A tryptophan on a helix of bacterial cystathionine beta-lyase is the most distinctive residue of the site addressed here by an 80-residue minibinder.

Target sequence: MNVLSMHALIGAYSSDGRVWMEELKKVLESNINLVYSFFQNEVQGVSLRKPEGTYVVVPNFENWCKVHGRTFDELLRSGVEVGVLWRDGRQFHIPYGIRLALGLPTQKLEEVLHRLKQYVL

Starting binder: SNLEDYIDFQREEGLEFFYYFVKEKVLGGRIKSSKSFIRRVIKNLKEMMNTPEAKKFFKKMPHIERMMEELLKDLEERVQ

Backbone model:
């Protein structure tokens, strides 16, 4: 998600606009930290670098696919089948990467991660 | 078309996040905002929605258009 596009909708140079942007960034940062913690502590074989200055999270499943004997296409389908909205990273030139949506209420993101842990990973 | 799909995905995610953020934080009372500022946000959102690019996008993603229309109604009620 592009923070500059939010500046245009909000008109961020007023004091109210700065408050909105600060809260929006806090939610995004919290969601990033939640996803980072999930792949660090609850799943094996998935690499993820914590983003700096961006709000895009693309975990890499190359090692996970190798360890579990699953193809990348099988992994992608399994998440979609349990209602996880995630995007094939090959479209963005990141093989074995899958982009996770961060633009959710944190509670919805927690449900996404729960489904991934329980049914996919 | 891959570039267009990528832009559409970013726009979808951004507008969904904006919708949930405003509904939860602003309309839910966690952020106090003046009526004049909220009227400016309404104007900006309407201007974005009326661009040719947005209209093309909404044909592909009608659920996002419905979310933005719902959001506008709620914001307009707040500033009455």
């Amino acid at each position: 998600m592009n923070v500059l596009s939010m500046h245009a909708l909000i008109g961020a140079y007023s004091s109210d606009g700065r408050v909105w942007m600060e809260e929006l960034k806090k939610v995004l940062e919290s969601n990033i930290n939640l996803v980072y913690s999930f792949f660090q502590n609850e799943v094996q074989g998935v690499s993820l670098r914590k983003p700096e200055g961006t709000y895009v999270v693309v975990p890499n499943f190359e090692n996970w696919c190798k360890v579990h004997g699953r193809t990348f296409d099988e992994l992608l389908r399994s998440g979609v089948e349990v209602g996880v909205l995630w995007r094939d990273g090959r479209q963005f030139h990141i093989p074995y990467g899958i982009r996770l949506a961060l633009g959710l209420p944190t509670q919805k993101l927690e449900e996404v991660l729960h489904r991934l842990k329980q049914y996919v990973l | 078309s891959n570039l267009e799909d990528y832009i559409d995905f970013q726009r979808e995610e951004g507008l969904e996040f904006f919708y949930y953020f405003v509904k939860e934080k602003v309309l839910g009372g966690r952020i106090k905002s003046s009526k004049s500022f909220i009227r400016r946000v309404i104007k900006n959102l309407k201007e974005m929605m009326n661009t040719p690019e947005a209209k093309k996008f909404f044909k592909k993603m009608p659920h996002i258009e419905r979310m933005m229309e719902e959001l506008l109604k709620d914001l307009e009620e707040r500033v009455q």

All structures and effects on binding are a prediction model's presumably reasonable guesses, and none has been measured. The binder's first helix runs from target F92 and R87 toward that tryptophan, W20, while its second lies by target L9 and I10. Each design alters the template, meaning the best binder so far.

What do F17->I and F37->H do together? Binder F17 rests on target M1, L24, V27, L28 and G103, and binder F37 on target I10, D16, G17 and W20. The pair is predicted to be beneficial and enters the template. I17 fits against target M6, L24, L28 and G103. H37 stays against target D16 and W20 and hydrogen-bonds to S14 and the I10 backbone, suggesting that a polar ring suits this partly polar spot.

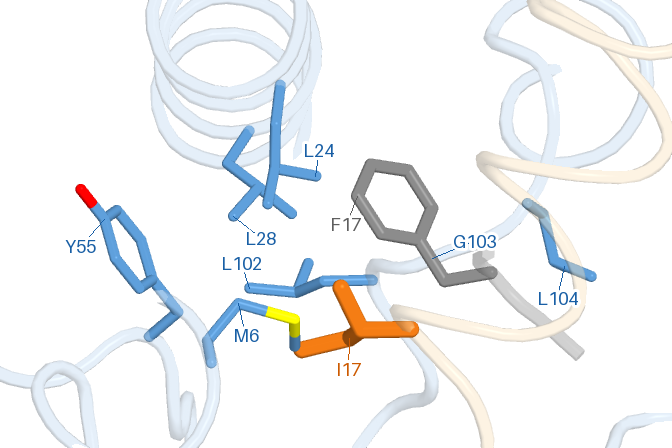
F17->I near target M6, L24 and L28, with the old side chain gray, the new one orange and target residues blue. Here and below, any dashes link polar atoms that lie close in one sampled model; the text follows the consensus of the predictions, so the two can differ.

How do Q10->R and M61->F fare? The backbone of binder Q10 hydrogen-bonds to that of target M1, while binder M61 has no lasting partner. The changes are predicted to be neutral, so the template stands. R10 exchanges the bond for contact with target V56, perhaps an even trade, and F61 finds no regular partner.

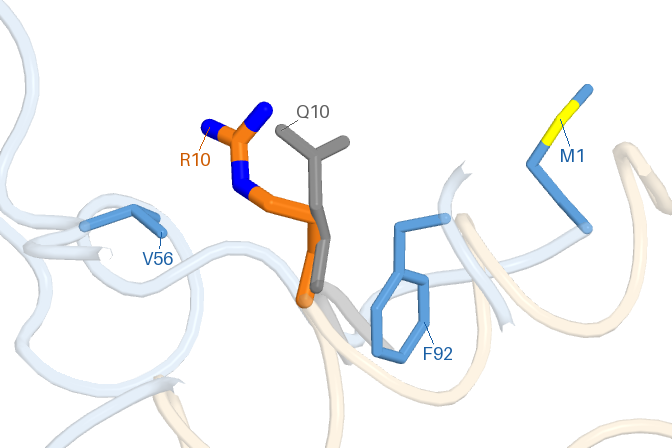
Q10->R beside target M1, V56 and F92.

What follows from F9->Y, F18->Y and R40->G? Binder F9 touches target R87, F92 and R99, binder F18 covers target M6, L9 and I10, and binder R40 grazes target S14. Predicted binding is weaker. Y9 keeps only target R87, and G40 loses touch. Y18 hydrogen-bonds to the target L9 backbone, but binder N44 loses its own bond there, so the hydroxyl may merely displace an existing partner.

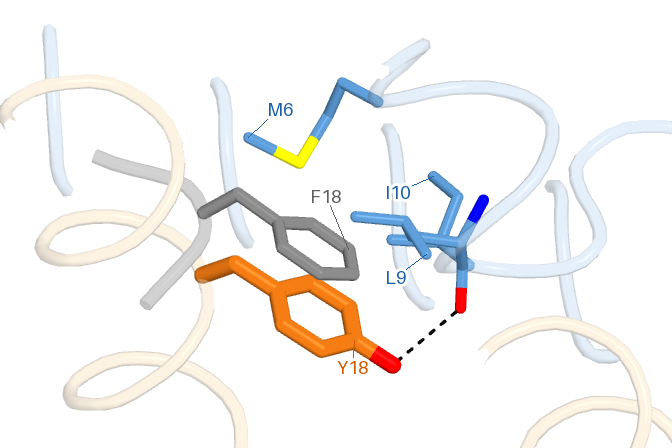
F18->Y with target M6, L9 and I10.

What about F18->W with I38->V? Binder F18 sits on target M6, L9 and I10, and binder I38 brushes target W20. This design is less likely to bind, by the model. W18 leaves target M6 for W20, V38 makes no steady contact, and binder H37 loses target G11 and S14. The larger ring may disturb its neighbours.

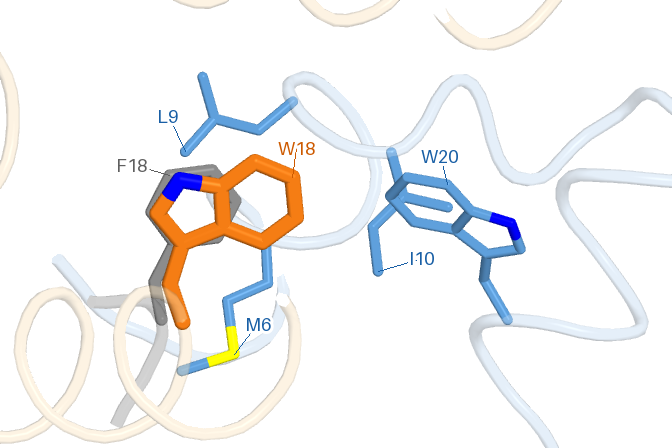
F18->W among target M6, L9, I10 and W20.

How does the binder respond to I38->T and V41->A? Its I38 only skims target W20, whereas its V41 presses on target I10 and W20. The pair is predicted to be severely damaging. The model cannot place the binder with confidence, leaving no contacts to interpret, though a loss of nonpolar bulk from the second helix is a plausible cause.

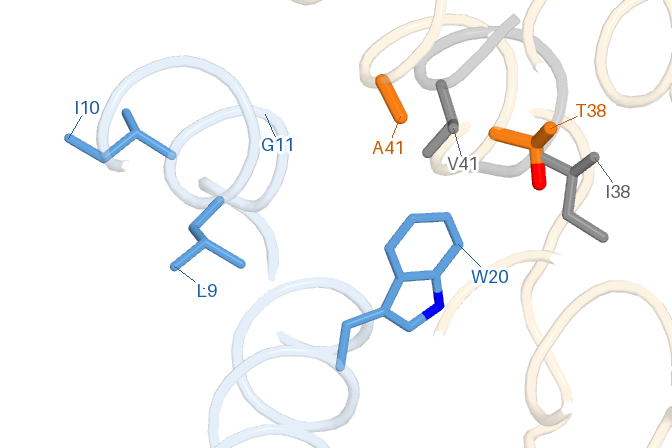
V41->A and I38->T by target L9, I10 and W20.

What comes of K25->F and H63->E? Binder K25 just reaches target V27, and binder H63 hydrogen-bonds to target R87. Predicted binding is stronger, and both changes are carried forward. F25 lies against target V27, L104 and P105, while E63 has no steady partner in this structure. Covering that nonpolar patch with a ring probably helps, although the changes are not tested apart.

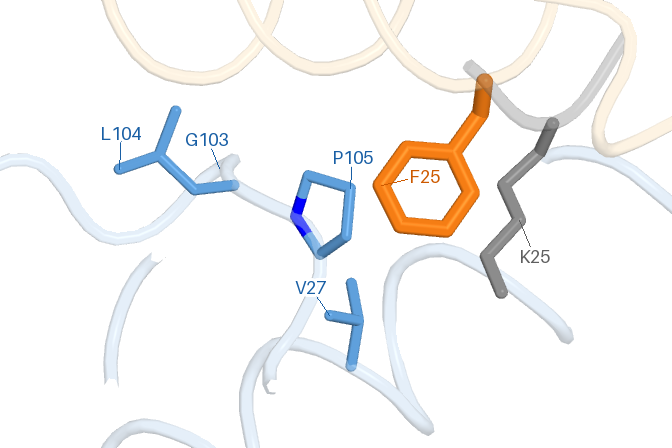
K25->F next to target V27, L104 and P105.

Do R30->K and H37->F alter the picture? Binder R30 touches target P105, near the like-charged K108, and binder H37 hydrogen-bonds to target S14 and the I10 backbone. Together they are predicted to diminish binding. K30 loses contact, and F37 still meets target D16 and W20 but cannot form histidine's hydrogen bonds, again suggesting that those bonds matter.

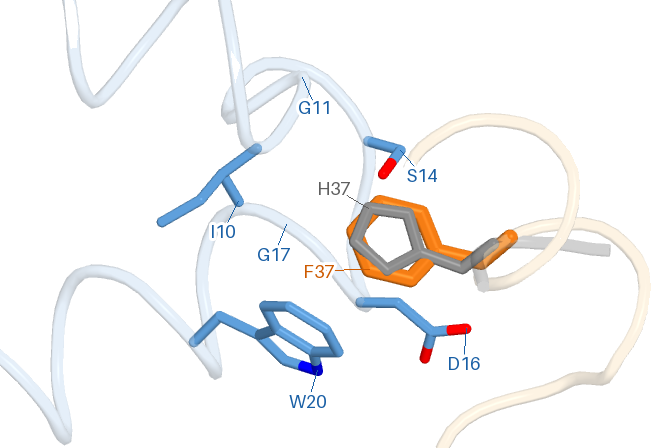
H37->F with target I10, S14, D16 and W20.

What happens with I17->V and V22->A? Binder I17 contacts target M6 and L28, and binder V22 leans on target W20. The pair is predicted to be deleterious. V17 keeps those partners and adds target L24, but A22 falls short of target W20, and binder H37 loses its bond to target S14. Thinner packing around the tryptophan may be responsible.

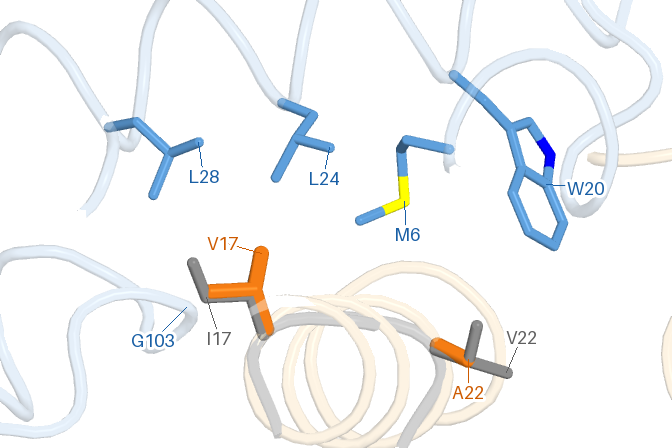
I17->V and V22->A near target M6, W20, L24 and L28.

Where do F9->L, E12->K and I64->L lead? Binder F9 nestles among target V56, V58, F92, I94 and R99, binder E12 forms a salt bridge with target R99, and binder I64 grazes target R87. Predicted binding is much weaker. L9 retains only target F92 and R99, K12 brings a positive charge near target R87, and L64 has no lasting contact. An underfilled pocket and charge repulsion probably combine.

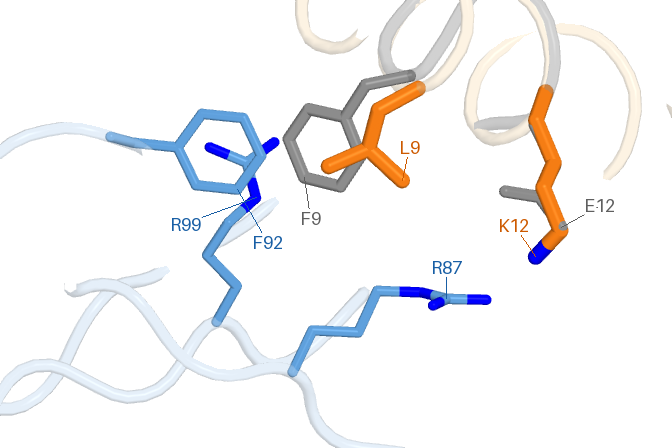
F9->L and E12->K by target R87, F92 and R99, with the old binder overlaid on the new pose.

What is the effect of V22->I and S33->D? Both original residues touch target W20, and binder S33 also hydrogen-bonds to it. By the model, this design is less likely to bind. I22 maintains contact, but D33 hardly reaches the tryptophan, and binder S34 loses its backbone bond to target D16. A negative charge may sit poorly so near that aspartate.

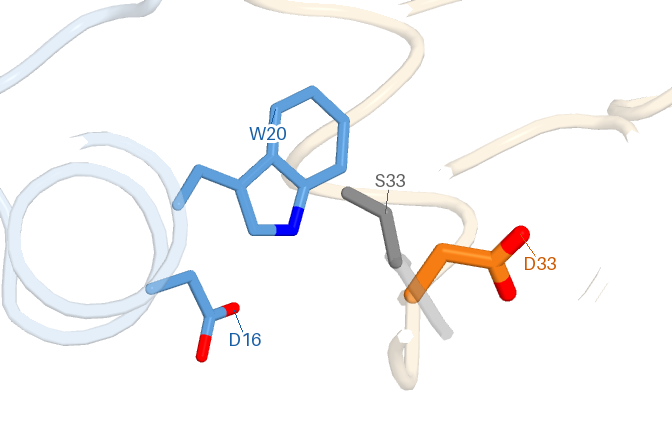
S33->D beside target D16 and W20.

How do E13->D, I31->L and M67->F work out? Binder E13 lies on target V56 and R99, binder I31 on target W20 and E23, and binder M67 lightly touches target R87. The set is predicted to be damaging. The replacements keep these partners, and D13 even adds a salt bridge to target R99. Local contacts therefore explain little, although binder D5 loses target H93 and binder F9 loses target V58.

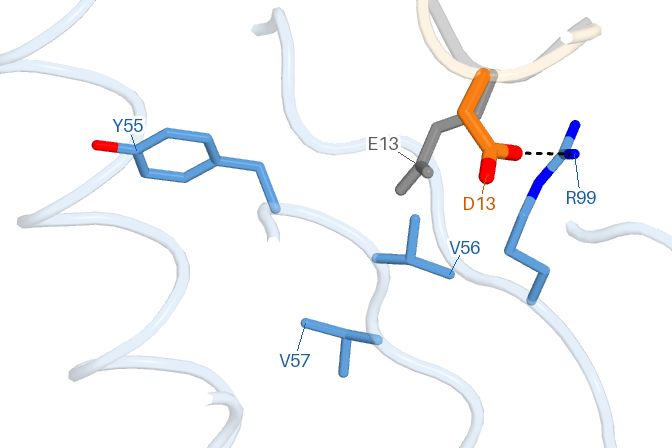
E13->D with target V56 and R99.

What do R11->Q and H37->N bring? Binder R11 rests on target M1, while binder H37 spans target I10, G11, S14, D16 and W20. They are predicted to diminish binding. Q11 shifts to target L4, and N37 holds only target D16. Polarity alone seems insufficient here, since asparagine lacks the reach and flat surface of histidine's ring.

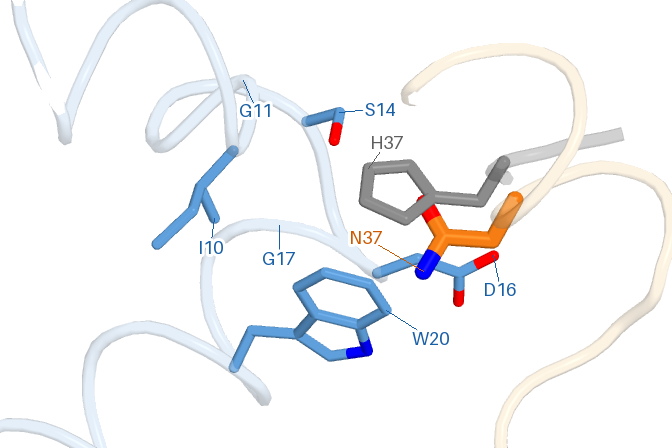
H37->N among target I10, S14, D16 and W20.

What results from D5->Q, I7->T and E16->D? Binder D5 hydrogen-bonds to target H93, binder I7 has no regular partner, and binder E16 forms salt bridges with target R87 and R99. The combination is predicted to boost binding and becomes the template. Q5 touches target H93 without the bond, and T7 stays out of contact. Binder D16 keeps the bridges and also lies against target R99, while binder I17 gains target L102. The shorter acid may allow a closer fit.

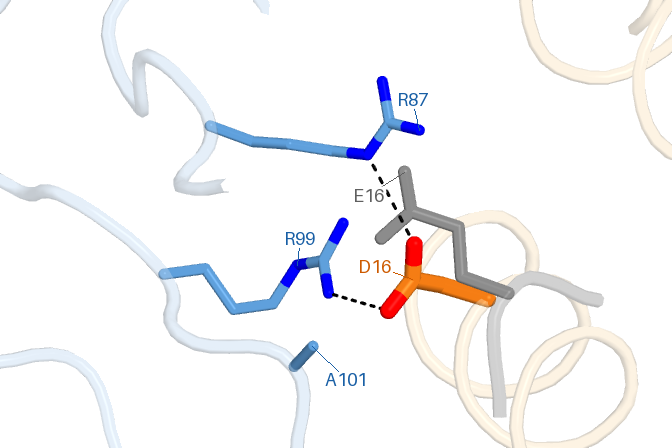
E16->D near target R87, R99 and A101.

How about S34->R and V41->S? Binder S34 hydrogen-bonds to target D16, and binder V41 sits against target I10 and W20. This pair is predicted to be strongly deleterious. R34 gains a salt bridge to target D16. S41, however, gives up target I10 and bonds to the target L9 backbone, where binder N44 loses its bond. A small polar group in a nonpolar spot may cost more than the bridge returns.

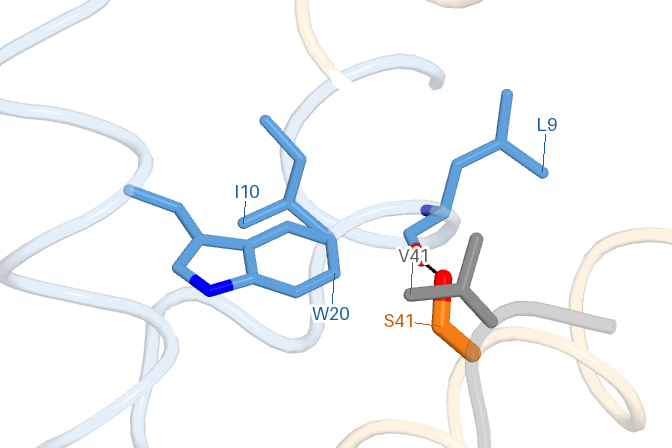
V41->S beside target L9, I10 and W20.

What do S33->Y and M48->I mean for the interface? Binder S33 both touches and hydrogen-bonds to target W20, and binder M48 contacts target L9. The design is far less likely to bind, by the model. Y33 keeps the bond without the packing, I48 moves to target L4 and A8, and binder S34 loses its backbone bond to target D16. Tyrosine may be too bulky for this loop.

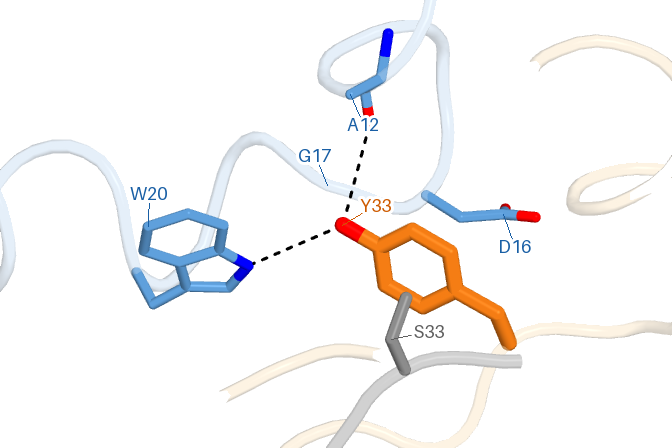
S33->Y with target D16, G17 and W20.

How do E12->R and F21->I play out? Binder E12 pairs with the charges of target R87 and R99, and binder F21 lies across target W20, E23 and L24. Predicted binding is far weaker. No reliable arrangement of the complex emerges, so the reasons are conjecture: arginine would face like charges, and isoleucine would cover less surface than the ring.

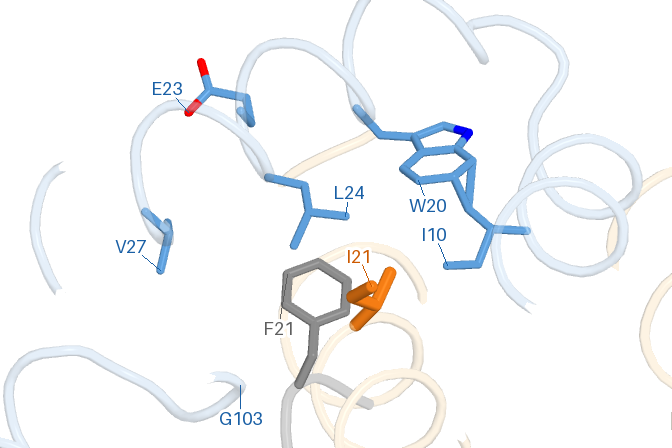
F21->I by target W20, E23 and L24.

Do Q10->L and I64->Q make a difference? Binder Q10 shares a backbone hydrogen bond with target M1, and binder I64 brushes target R87. The changes are predicted to be highly damaging. L10 loses the bond and just reaches target V56, Q64 has no steady partner, and binder I17 and Y20 lose target L102 and A101, respectively. These losses hardly explain so large an effect, and the binder's own packing may also suffer.

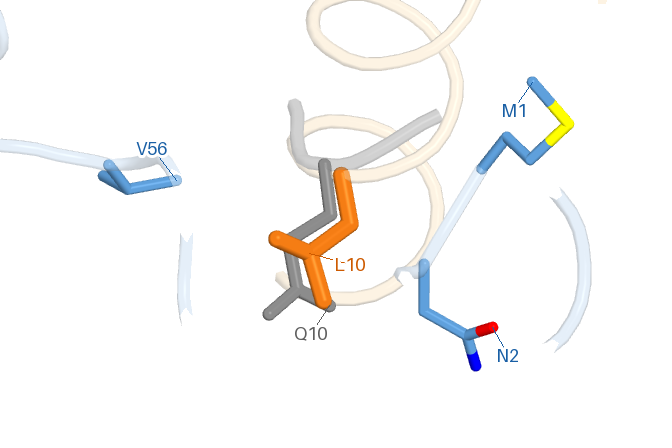
Q10->L near target M1, N2 and V56, with the old binder overlaid on the new pose.

What emerges from F9->Y, I31->V and N44->P? Binder F9 occupies the pocket by target V56 and V58, binder I31 touches target W20 and E23, and binder N44 bonds to the backbone of target A8 and L9. The set is predicted to diminish binding sharply. Y9 loses the target valines, V31 trades target E23 for V19, and P44 scarcely meets target L9. Proline cannot donate those hydrogen bonds and may also distort the helix.

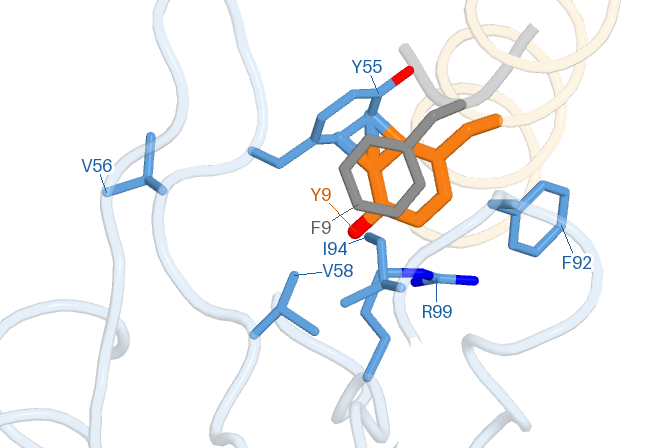
F9->Y among target V56, V58, F92, I94 and R99.

How does a design with I17->Q, E24->Y and F25->L compare? Binder I17 touches target M6, L28 and L102, binder E24 forms a salt bridge with target K108, and binder F25 covers target V27, L104 and P105. Its predicted binding is much weaker. Q17 bonds to the target Y55 backbone but loses M6 and L102, Y24 forfeits the bridge, and L25 loses target L104. Poorer nonpolar packing and the lost charge pair probably both contribute.

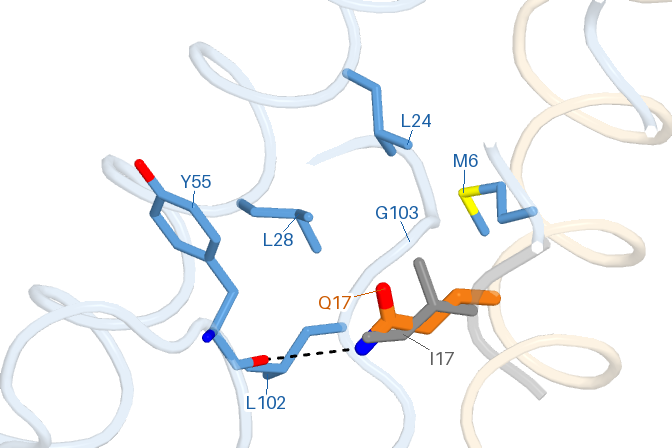
I17->Q with target M6, L28, Y55 and L102.

The best design overall carries D5->Q, I7->T, E16->D, F17->I, K25->F, F37->H and H63->E. Its predicted binding is far stronger than the starting binder's, and its interface is modelled with confidence.

Final binder: SNLEQYTDFQREEGLDIFYYFVKEFVLGGRIKSSKSHIRRVIKNLKEMMNTPEAKKFFKKMPEIERMMEELLKDLEERVQ

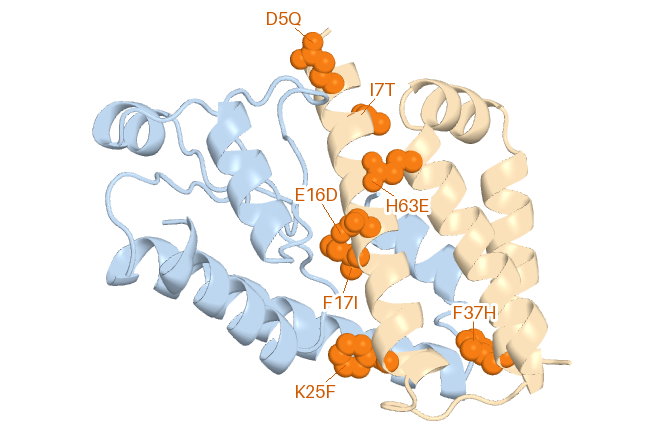
The final complex, with the target pale blue, the binder pale orange and side chains that differ from the start as orange spheres.

Because the changes come in groups, preferences at single positions are inferences. The predictions favor a nonpolar face on the binder's first helix: F9 in the pocket by target V56 and F92, I17 against target M6 and L28, F18 on target L9 and I10, and F25 over target V27 and P105. Around target W20, they favor nonpolar binder residues F21, V22, I31 and V41, with a small hydrogen-bonding S33.

Among polar contacts, they favor binder H37 toward target S14 and the I10 backbone, binder N44 toward the target A8 and L9 backbone, acids at binder positions 12 and 16 facing target R87 and R99, and binder E24 facing target K108. They argue against a positive charge at binder position 12, tyrosine at 9 or 18, tryptophan at 18, a polar residue at 17, bulk or negative charge at 33, a smaller side chain at 41 and proline at 44. Even binder I38 and I64, at the fringe of the interface, deserve caution, since every design that replaces either has weaker predicted binding.